The target is a bacterial four-helix bundle protein. Its binding site lies mostly along helices, where nonpolar side chains sit among glutamates, lysines and neutral polar residues.

Target sequence: MALVTEVYQMTNTFPKEEIYGLTSQIRRSTISVPSNIAESYERHGNKDYLKFLNIGISSLFEMQTQFEIAYNLKYINEIQFNKINEESKRMLSSFIRRIKKRV

Starting minibinder, 86 residues: SLTPKDIYYQVLPIFRDIRDSQGIDDAEDYAREMNRLRSKLLAFASYALARSGDENFAKAYNVVMKEIRFVDSKLKERAEYEASLQ

Folding the sequences together gives this model.
Amino acid sequence: MALVTEVYQMTNTFPKEEIYGLTSQIRRSTISVPSNIAESYERHGNKDYLKFLNIGISSLFEMQTQFEIAYNLKYINEIQFNKINEESKRMLSSFIRRIKKRV
Amino acid sequence: SLTPKDIYYQVLPIFRDIRDSQGIDDAEDYAREMNRLRSKLLAFASYALARSGDENFAKAYNVVMKEIRFVDSKLKERAEYEASLQ
Repeated sequence: MALVTEVYQMTNTFPKEEIYGLTSQIRRSTISVPSNIAESYERHGNKDYLKFLNIGISSLFEMQTQFEIAYNLKYINEIQFNKINEESKRMLSSFIRRIKKRV
Repeated sequence: SLTPKDIYYQVLPIFRDIRDSQGIDDAEDYAREMNRLRSKLLAFASYALARSGDENFAKAYNVVMKEIRFVDSKLKERAEYEASLQ
């Protein structure tokens, strides 16, 4: 929840030409991270555990790559980029903890 | 002539296709599609590497190579899984 709000606020400052490009892609990736992890968690028991983590990690990697591109293009500064990375780490840890509790 | 931004615009759809390919069930189809996408990325990586004296092309090269390493990791993971079923 807090990550999604932060991302929308941060991407509002991107150049207008990115509305259907990088802005749209980042916002979609950010929304889909919780959905992908939750979907993977419901597939099967313990032996699918690593598949759930890999799907969640892949979604988070996609989002981090998109933010790295934004950083390289100067759409966000280093403080903003580090903040996103720290929030992404917290989100991943939270999802891993929830999955561990169920197993 | 492509700028670093042009490279990003060209590879972002390929990155998405790589993520979509994780849903491919058939092992031969998976390997074929992932290698096809990898080859497209290699072309952009080579383009950026040739210009990596410019720091913005070096950054683009690094982003593309991270994705190529992701593809290689997934291909290895899938091949190991398929071998374990024999």

All structures and binding outcomes here come from computer models, and none has been measured. Each mutant is made from the best design so far, the incumbent, and compared with it. Residues belong to the binder unless marked as the target's.

## E77→K

Does E77→K make the binder bind better? No, predicted binding stays about the same. E77, on helix 3, only grazes target N54, and lysine finds no steady partner. A salt bridge appears elsewhere, between D25 and target K51, but the starting design remains the incumbent.

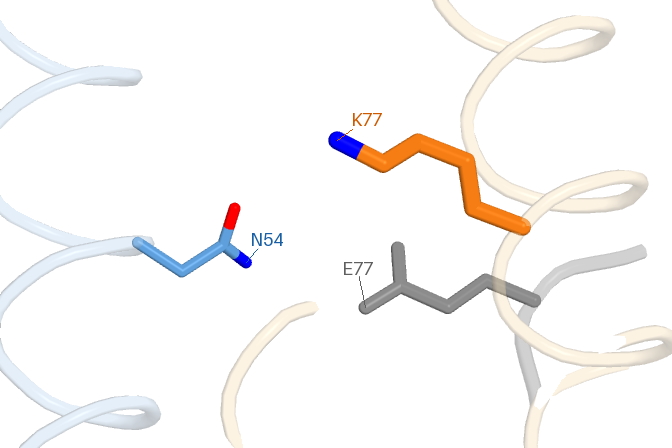
E77→K beside target N54, with the old side chain gray, the new one orange and target residues blue. The close-ups each come from a single predicted structure, whose polar contacts are dashed; a bond that most other predictions lack is treated as absent in the text.

## V63→H

Is V63→H better, worse or a tie? Far worse, by prediction. V63, on helix 3, rests against target E68 and I69, and with histidine the binder cannot be placed reliably. A larger, more polar ring probably does not fit there.

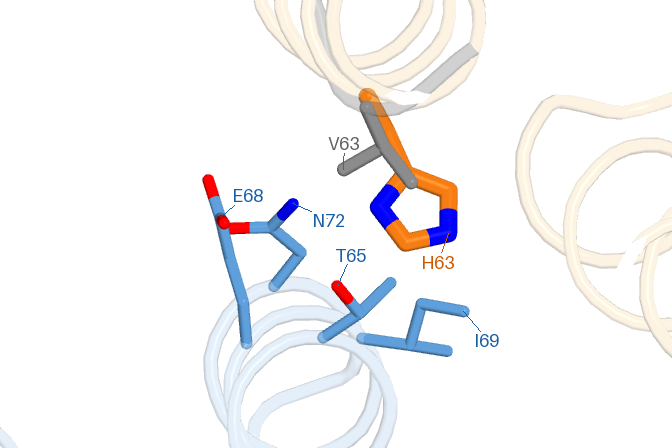
V63→H laid onto the incumbent's pose, with target T65, E68, I69 and N72.

## N62→I

How does N62→I rate for binding? Very harmful, according to the prediction. N62, on helix 3, only brushes target E68, yet the mutant has no dependable bound arrangement. That light contact does not explain so large a loss.

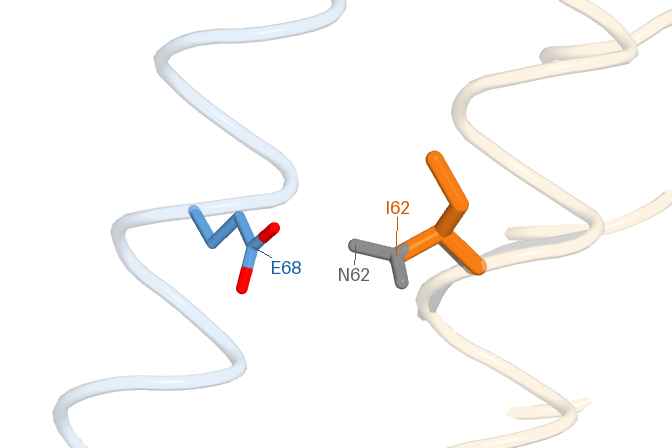
N62→I laid onto the incumbent's pose, beside target E68.

## L12→Y

Does L12→Y tend to improve or spoil binding? It is predicted to spoil it badly. L12, on helix 1, nestles against target Q25 and I69, whereas tyrosine leaves the binder's placement uncertain. Its ring and hydroxyl likely need more room than this spot offers.

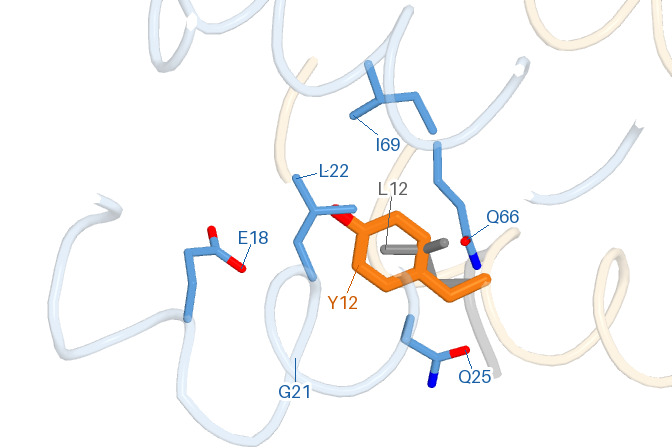
L12→Y among target residues including L22, Q25 and I69.

## V63→Y

Is V63→Y a good or bad idea? A bad one, as predicted binding drops sharply. Valine's fit against target E68 and I69 again gives way to an uncertain complex. With histidine and tyrosine both failing, limited space is the likely cause.

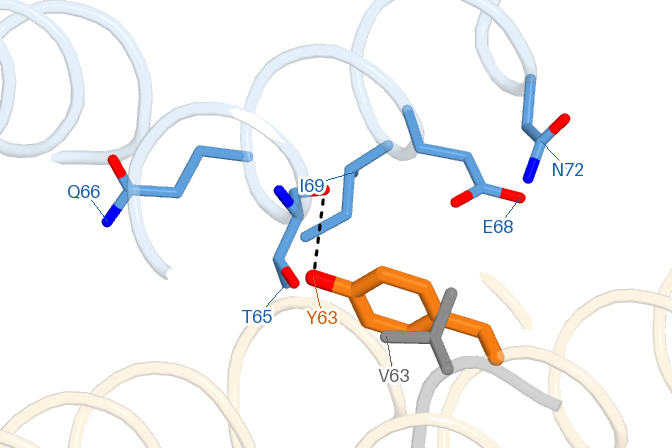
V63→Y with target T65, Q66, E68, I69 and N72.

## G23→M

Does G23→M strengthen binding? Yes, predicted binding goes up. Glycine, on helix 1, has no lasting contact, while methionine reaches target K51 and I55, plausibly burying more nonpolar surface. D25 also forms a salt bridge with target K51, though that pairing came without a gain in E77→K. This mutant becomes the incumbent.

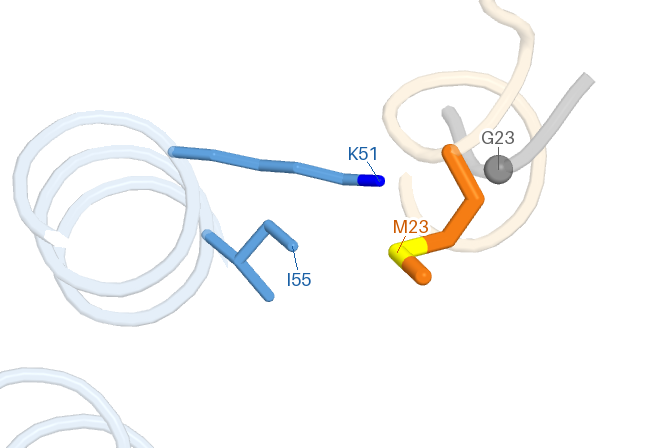
G23→M with target K51 and I55.

## Y8→T

Better, worse or a tie for Y8→T? Much worse in the model. Y8, on helix 1, lies against target I69 and L73 and hydrogen-bonds to target N72. The mutant has no trustworthy placement, probably because threonine is too short to do either job.

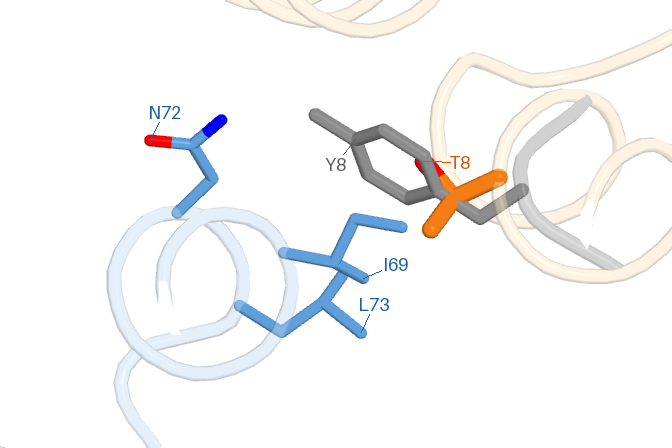
Y8→T laid onto the incumbent's pose, with target I69, N72 and L73.

## K59→G

How should K59→G be rated? Harmful, the prediction says. K59, on helix 3, leans on target N72, which glycine hardly reaches. Removing a positive charge near target K74 apparently fails to make up for the lost packing, or for glycine's tendency to loosen a helix.

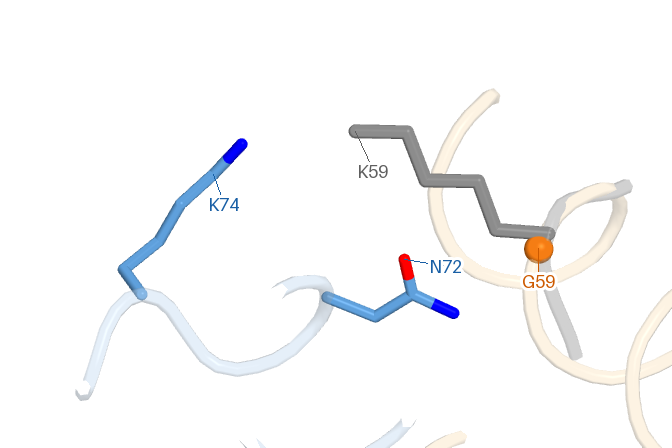
K59→G with target N72 and K74.

## K5→S

Would K5→S improve binding or spoil it? It is expected to spoil it severely. K5, on helix 1, forms salt bridges with target E17 and E18, lies along target L73 and hydrogen-bonds to target Y75. Serine keeps only a faint touch on target L73, suggesting that lysine's charge and reach matter.

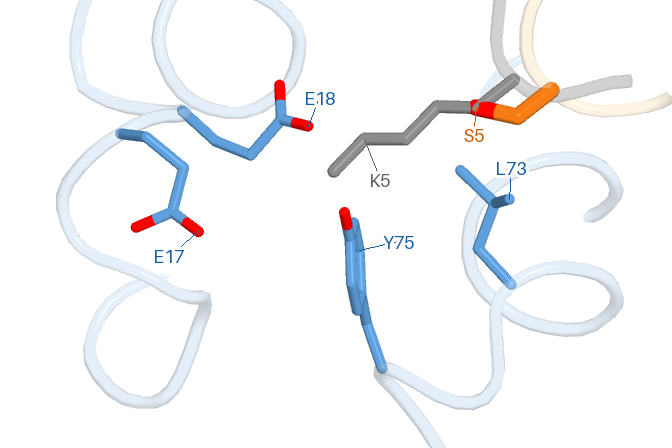
K5→S with target E17, E18, L73 and Y75.

## Y81→F

Is Y81→F good or bad for binding? Neither, really, since predicted binding holds steady. Y81, on helix 3, skims target K47, and phenylalanine makes no stable contact. L12 also loses touch with target L22. The hydroxyl seems dispensable, but the incumbent stays.

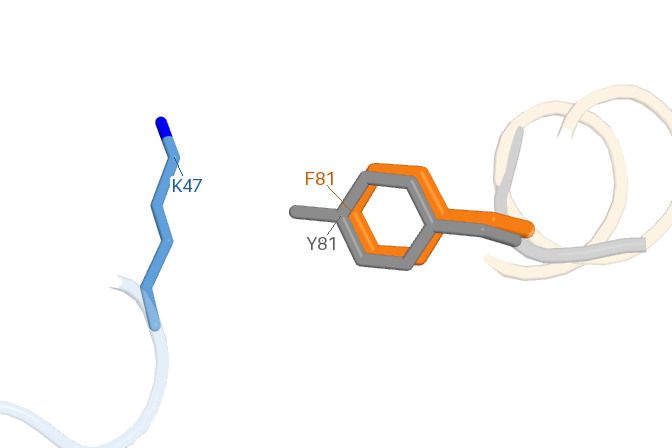
Y81→F near target K47.

## E67→T

Does E67→T help the binder hold its target? Yes, computed binding rises. E67, on helix 3, has no steady partner, while threonine sits against target F61. A small, neutral side chain with a methyl group plausibly suits that ring better than a carboxylate does.

Other shifts may contribute. Y8 gains packing with target N72, and F15 with target E62 and I69. R16 loses its contact with the like-charged target R28, and R19 its hydrogen bond to the backbone of target S58. The new incumbent carries G23→M/E67→T.

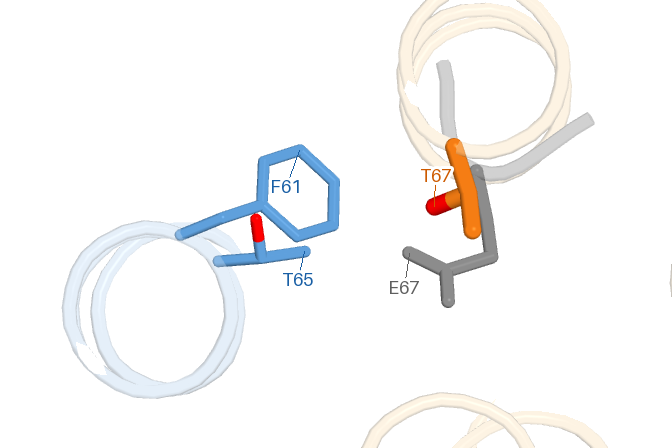
E67→T with target F61 and T65.

## Y9→R

Does Y9→R win, lose or tie? It is a predicted tie. Y9, on helix 1, hydrogen-bonds to target E18, and arginine makes no lasting contact despite its complementary charge. That bond appears to contribute little, and the incumbent is unchanged.

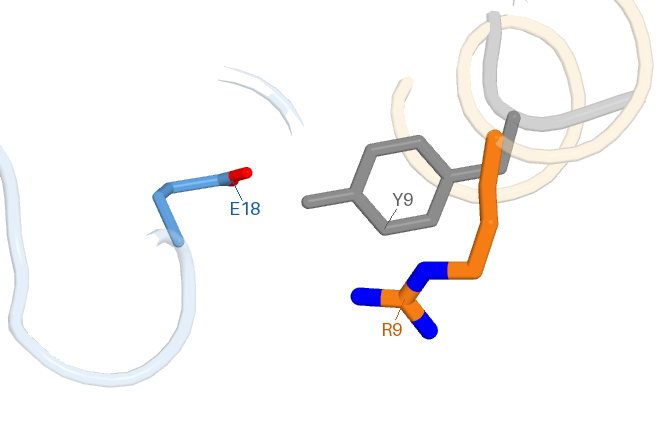
Y9→R beside target E18.

## F15→L

What is the verdict on F15→L? Neutral, as modelled. F15, on helix 1, covers target E62, T65 and I69, and leucine trades the last of these for target F61. K66 also loses its hold on target T65. A smaller nonpolar group seems adequate, though F15 stays.

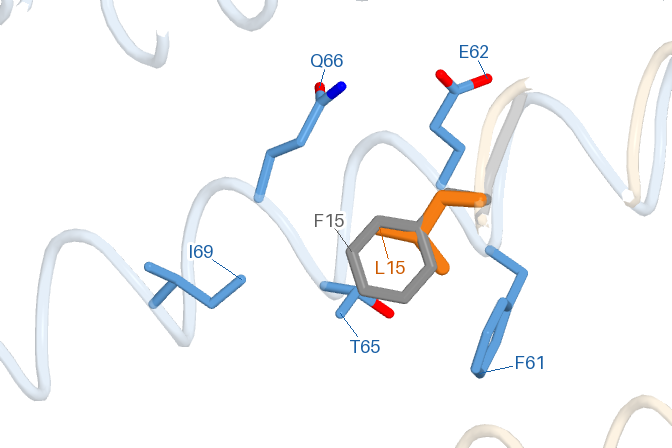
F15→L with target F61, E62, T65, Q66 and I69.

## M23→L

Does M23→L tend to help or hurt binding? It seems to do neither in the prediction. Leucine meets target K51, F52 and I55, just as methionine now does, so either appears able to cover this patch. M23 is kept.

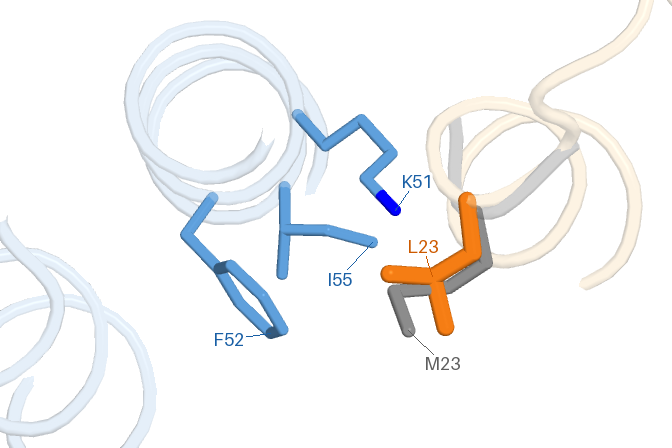
M23→L with target K51, F52 and I55.

## R16→A

Good idea or bad for R16→A? Neither, as expected affinity holds steady. R16, on helix 1, now only grazes target E62, and alanine does the same. The long, charged side chain seems to add little, and the incumbent stands.

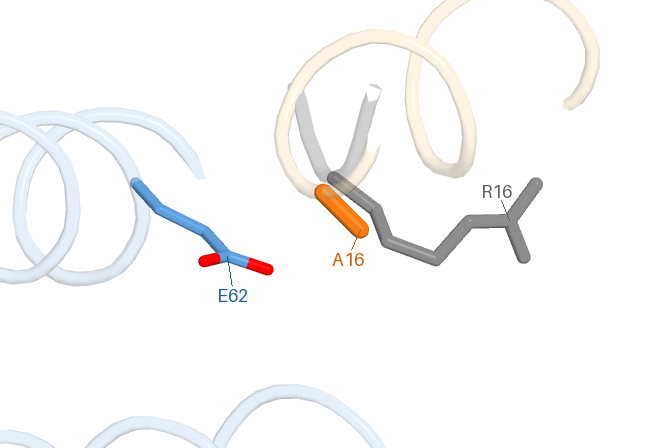
R16→A near target E62.

## F70→G

Does F70→G improve binding? No, the mutant is predicted to bind far worse. F70, on helix 3, presses against target I57, S58 and F61, and glycine keeps none of this. L12, Q22 and K66 also lose packing with target I69, N54 and F61, respectively, so the ring may brace the wider interface.

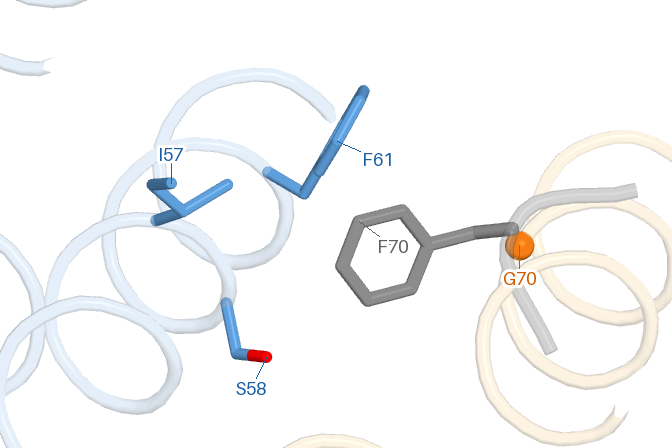
F70→G with target I57, S58 and F61.

## F15→I

Is F15→I better, worse or level? Level, by prediction, so F15 remains. Like leucine, isoleucine keeps target E62 and T65 and exchanges target I69 for F61. L12 loses contact with target L22 and Q25, and V63 with target I69, at no evident net cost.

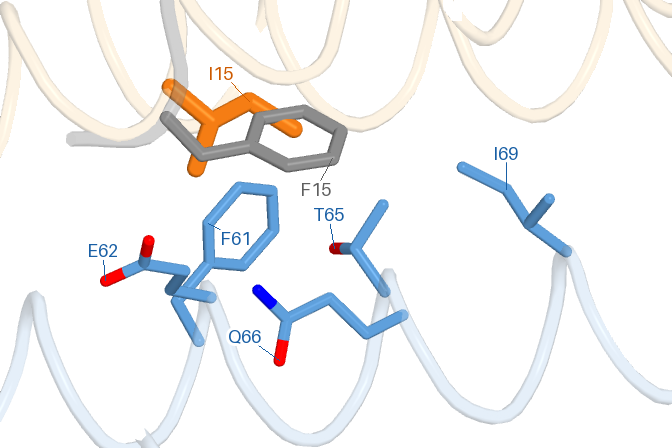
F15→I with target F61, E62, T65, Q66 and I69.

## E77→N

How does E77→N rate? Its computed effect is neutral. Asparagine gives up the glancing contact with target N54, while R19 picks up target I55. The swap is not carried forward.

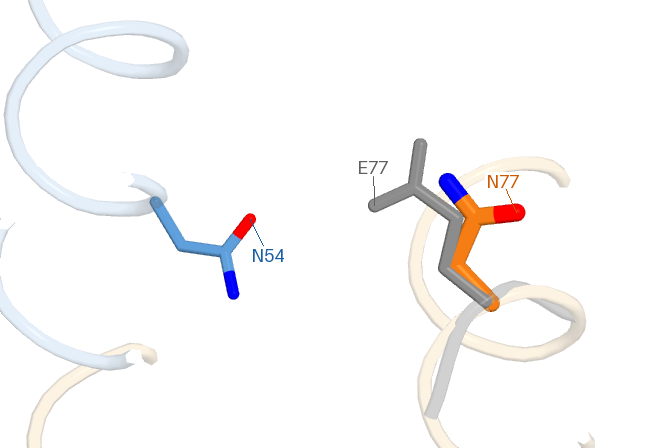
E77→N beside target N54.

## E77→S

Does E77→S improve or spoil binding? It is predicted to do neither, and E77 stays. Serine also loses the faint touch on target N54. Negative, positive and neutral residues fare alike here, which suggests a position at the fringe of the interface.

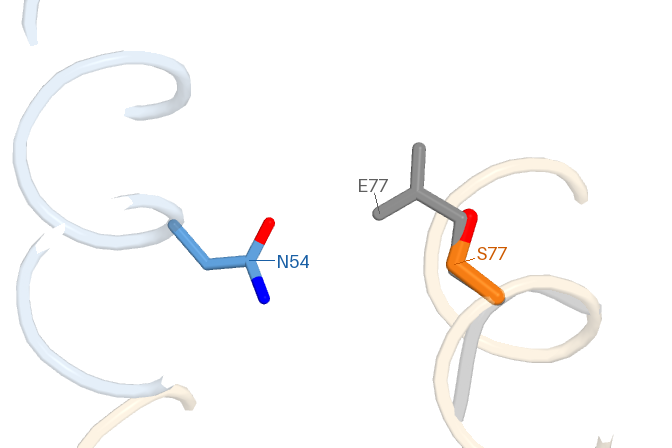
E77→S beside target N54.

## What the target wants

The best design of the series carries G23→M/E67→T. It is predicted to bind far better than the start, and its interface is modelled with confidence.

Final sequence: SLTPKDIYYQVLPIFRDIRDSQMIDDAEDYAREMNRLRSKLLAFASYALARSGDENFAKAYNVVMKTIRFVDSKLKERAEYEASLQ

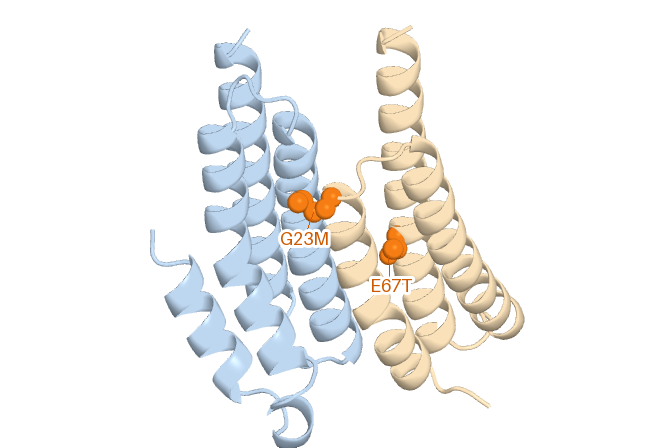
The final complex, with the target pale blue, the binder pale orange and the side chains from G23→M/E67→T as orange spheres.

The predictions favor a binder that lays helices 1 and 3 across the site. They call for a long, positive side chain at position 5 beside target E17 and E18, tyrosine at 8 against target I69, N72 and L73, and a large nonpolar group at 70 over target I57, S58 and F61. Leucine at 12 and valine at 63 appear to fill tight spaces around target I69. Predicted binding gains from methionine at 23 near target I55, where leucine does about as well, and from threonine at 67 against target F61.

The predictions disfavor bulky rings at 12 or 63, cutting back the side chains at 5, 8, 59 or 70, and isoleucine at 62, for reasons that remain unclear. Position 15 accepts phenylalanine, leucine or isoleucine, and positions 9, 16, 77 and 81 tolerate the swaps tried.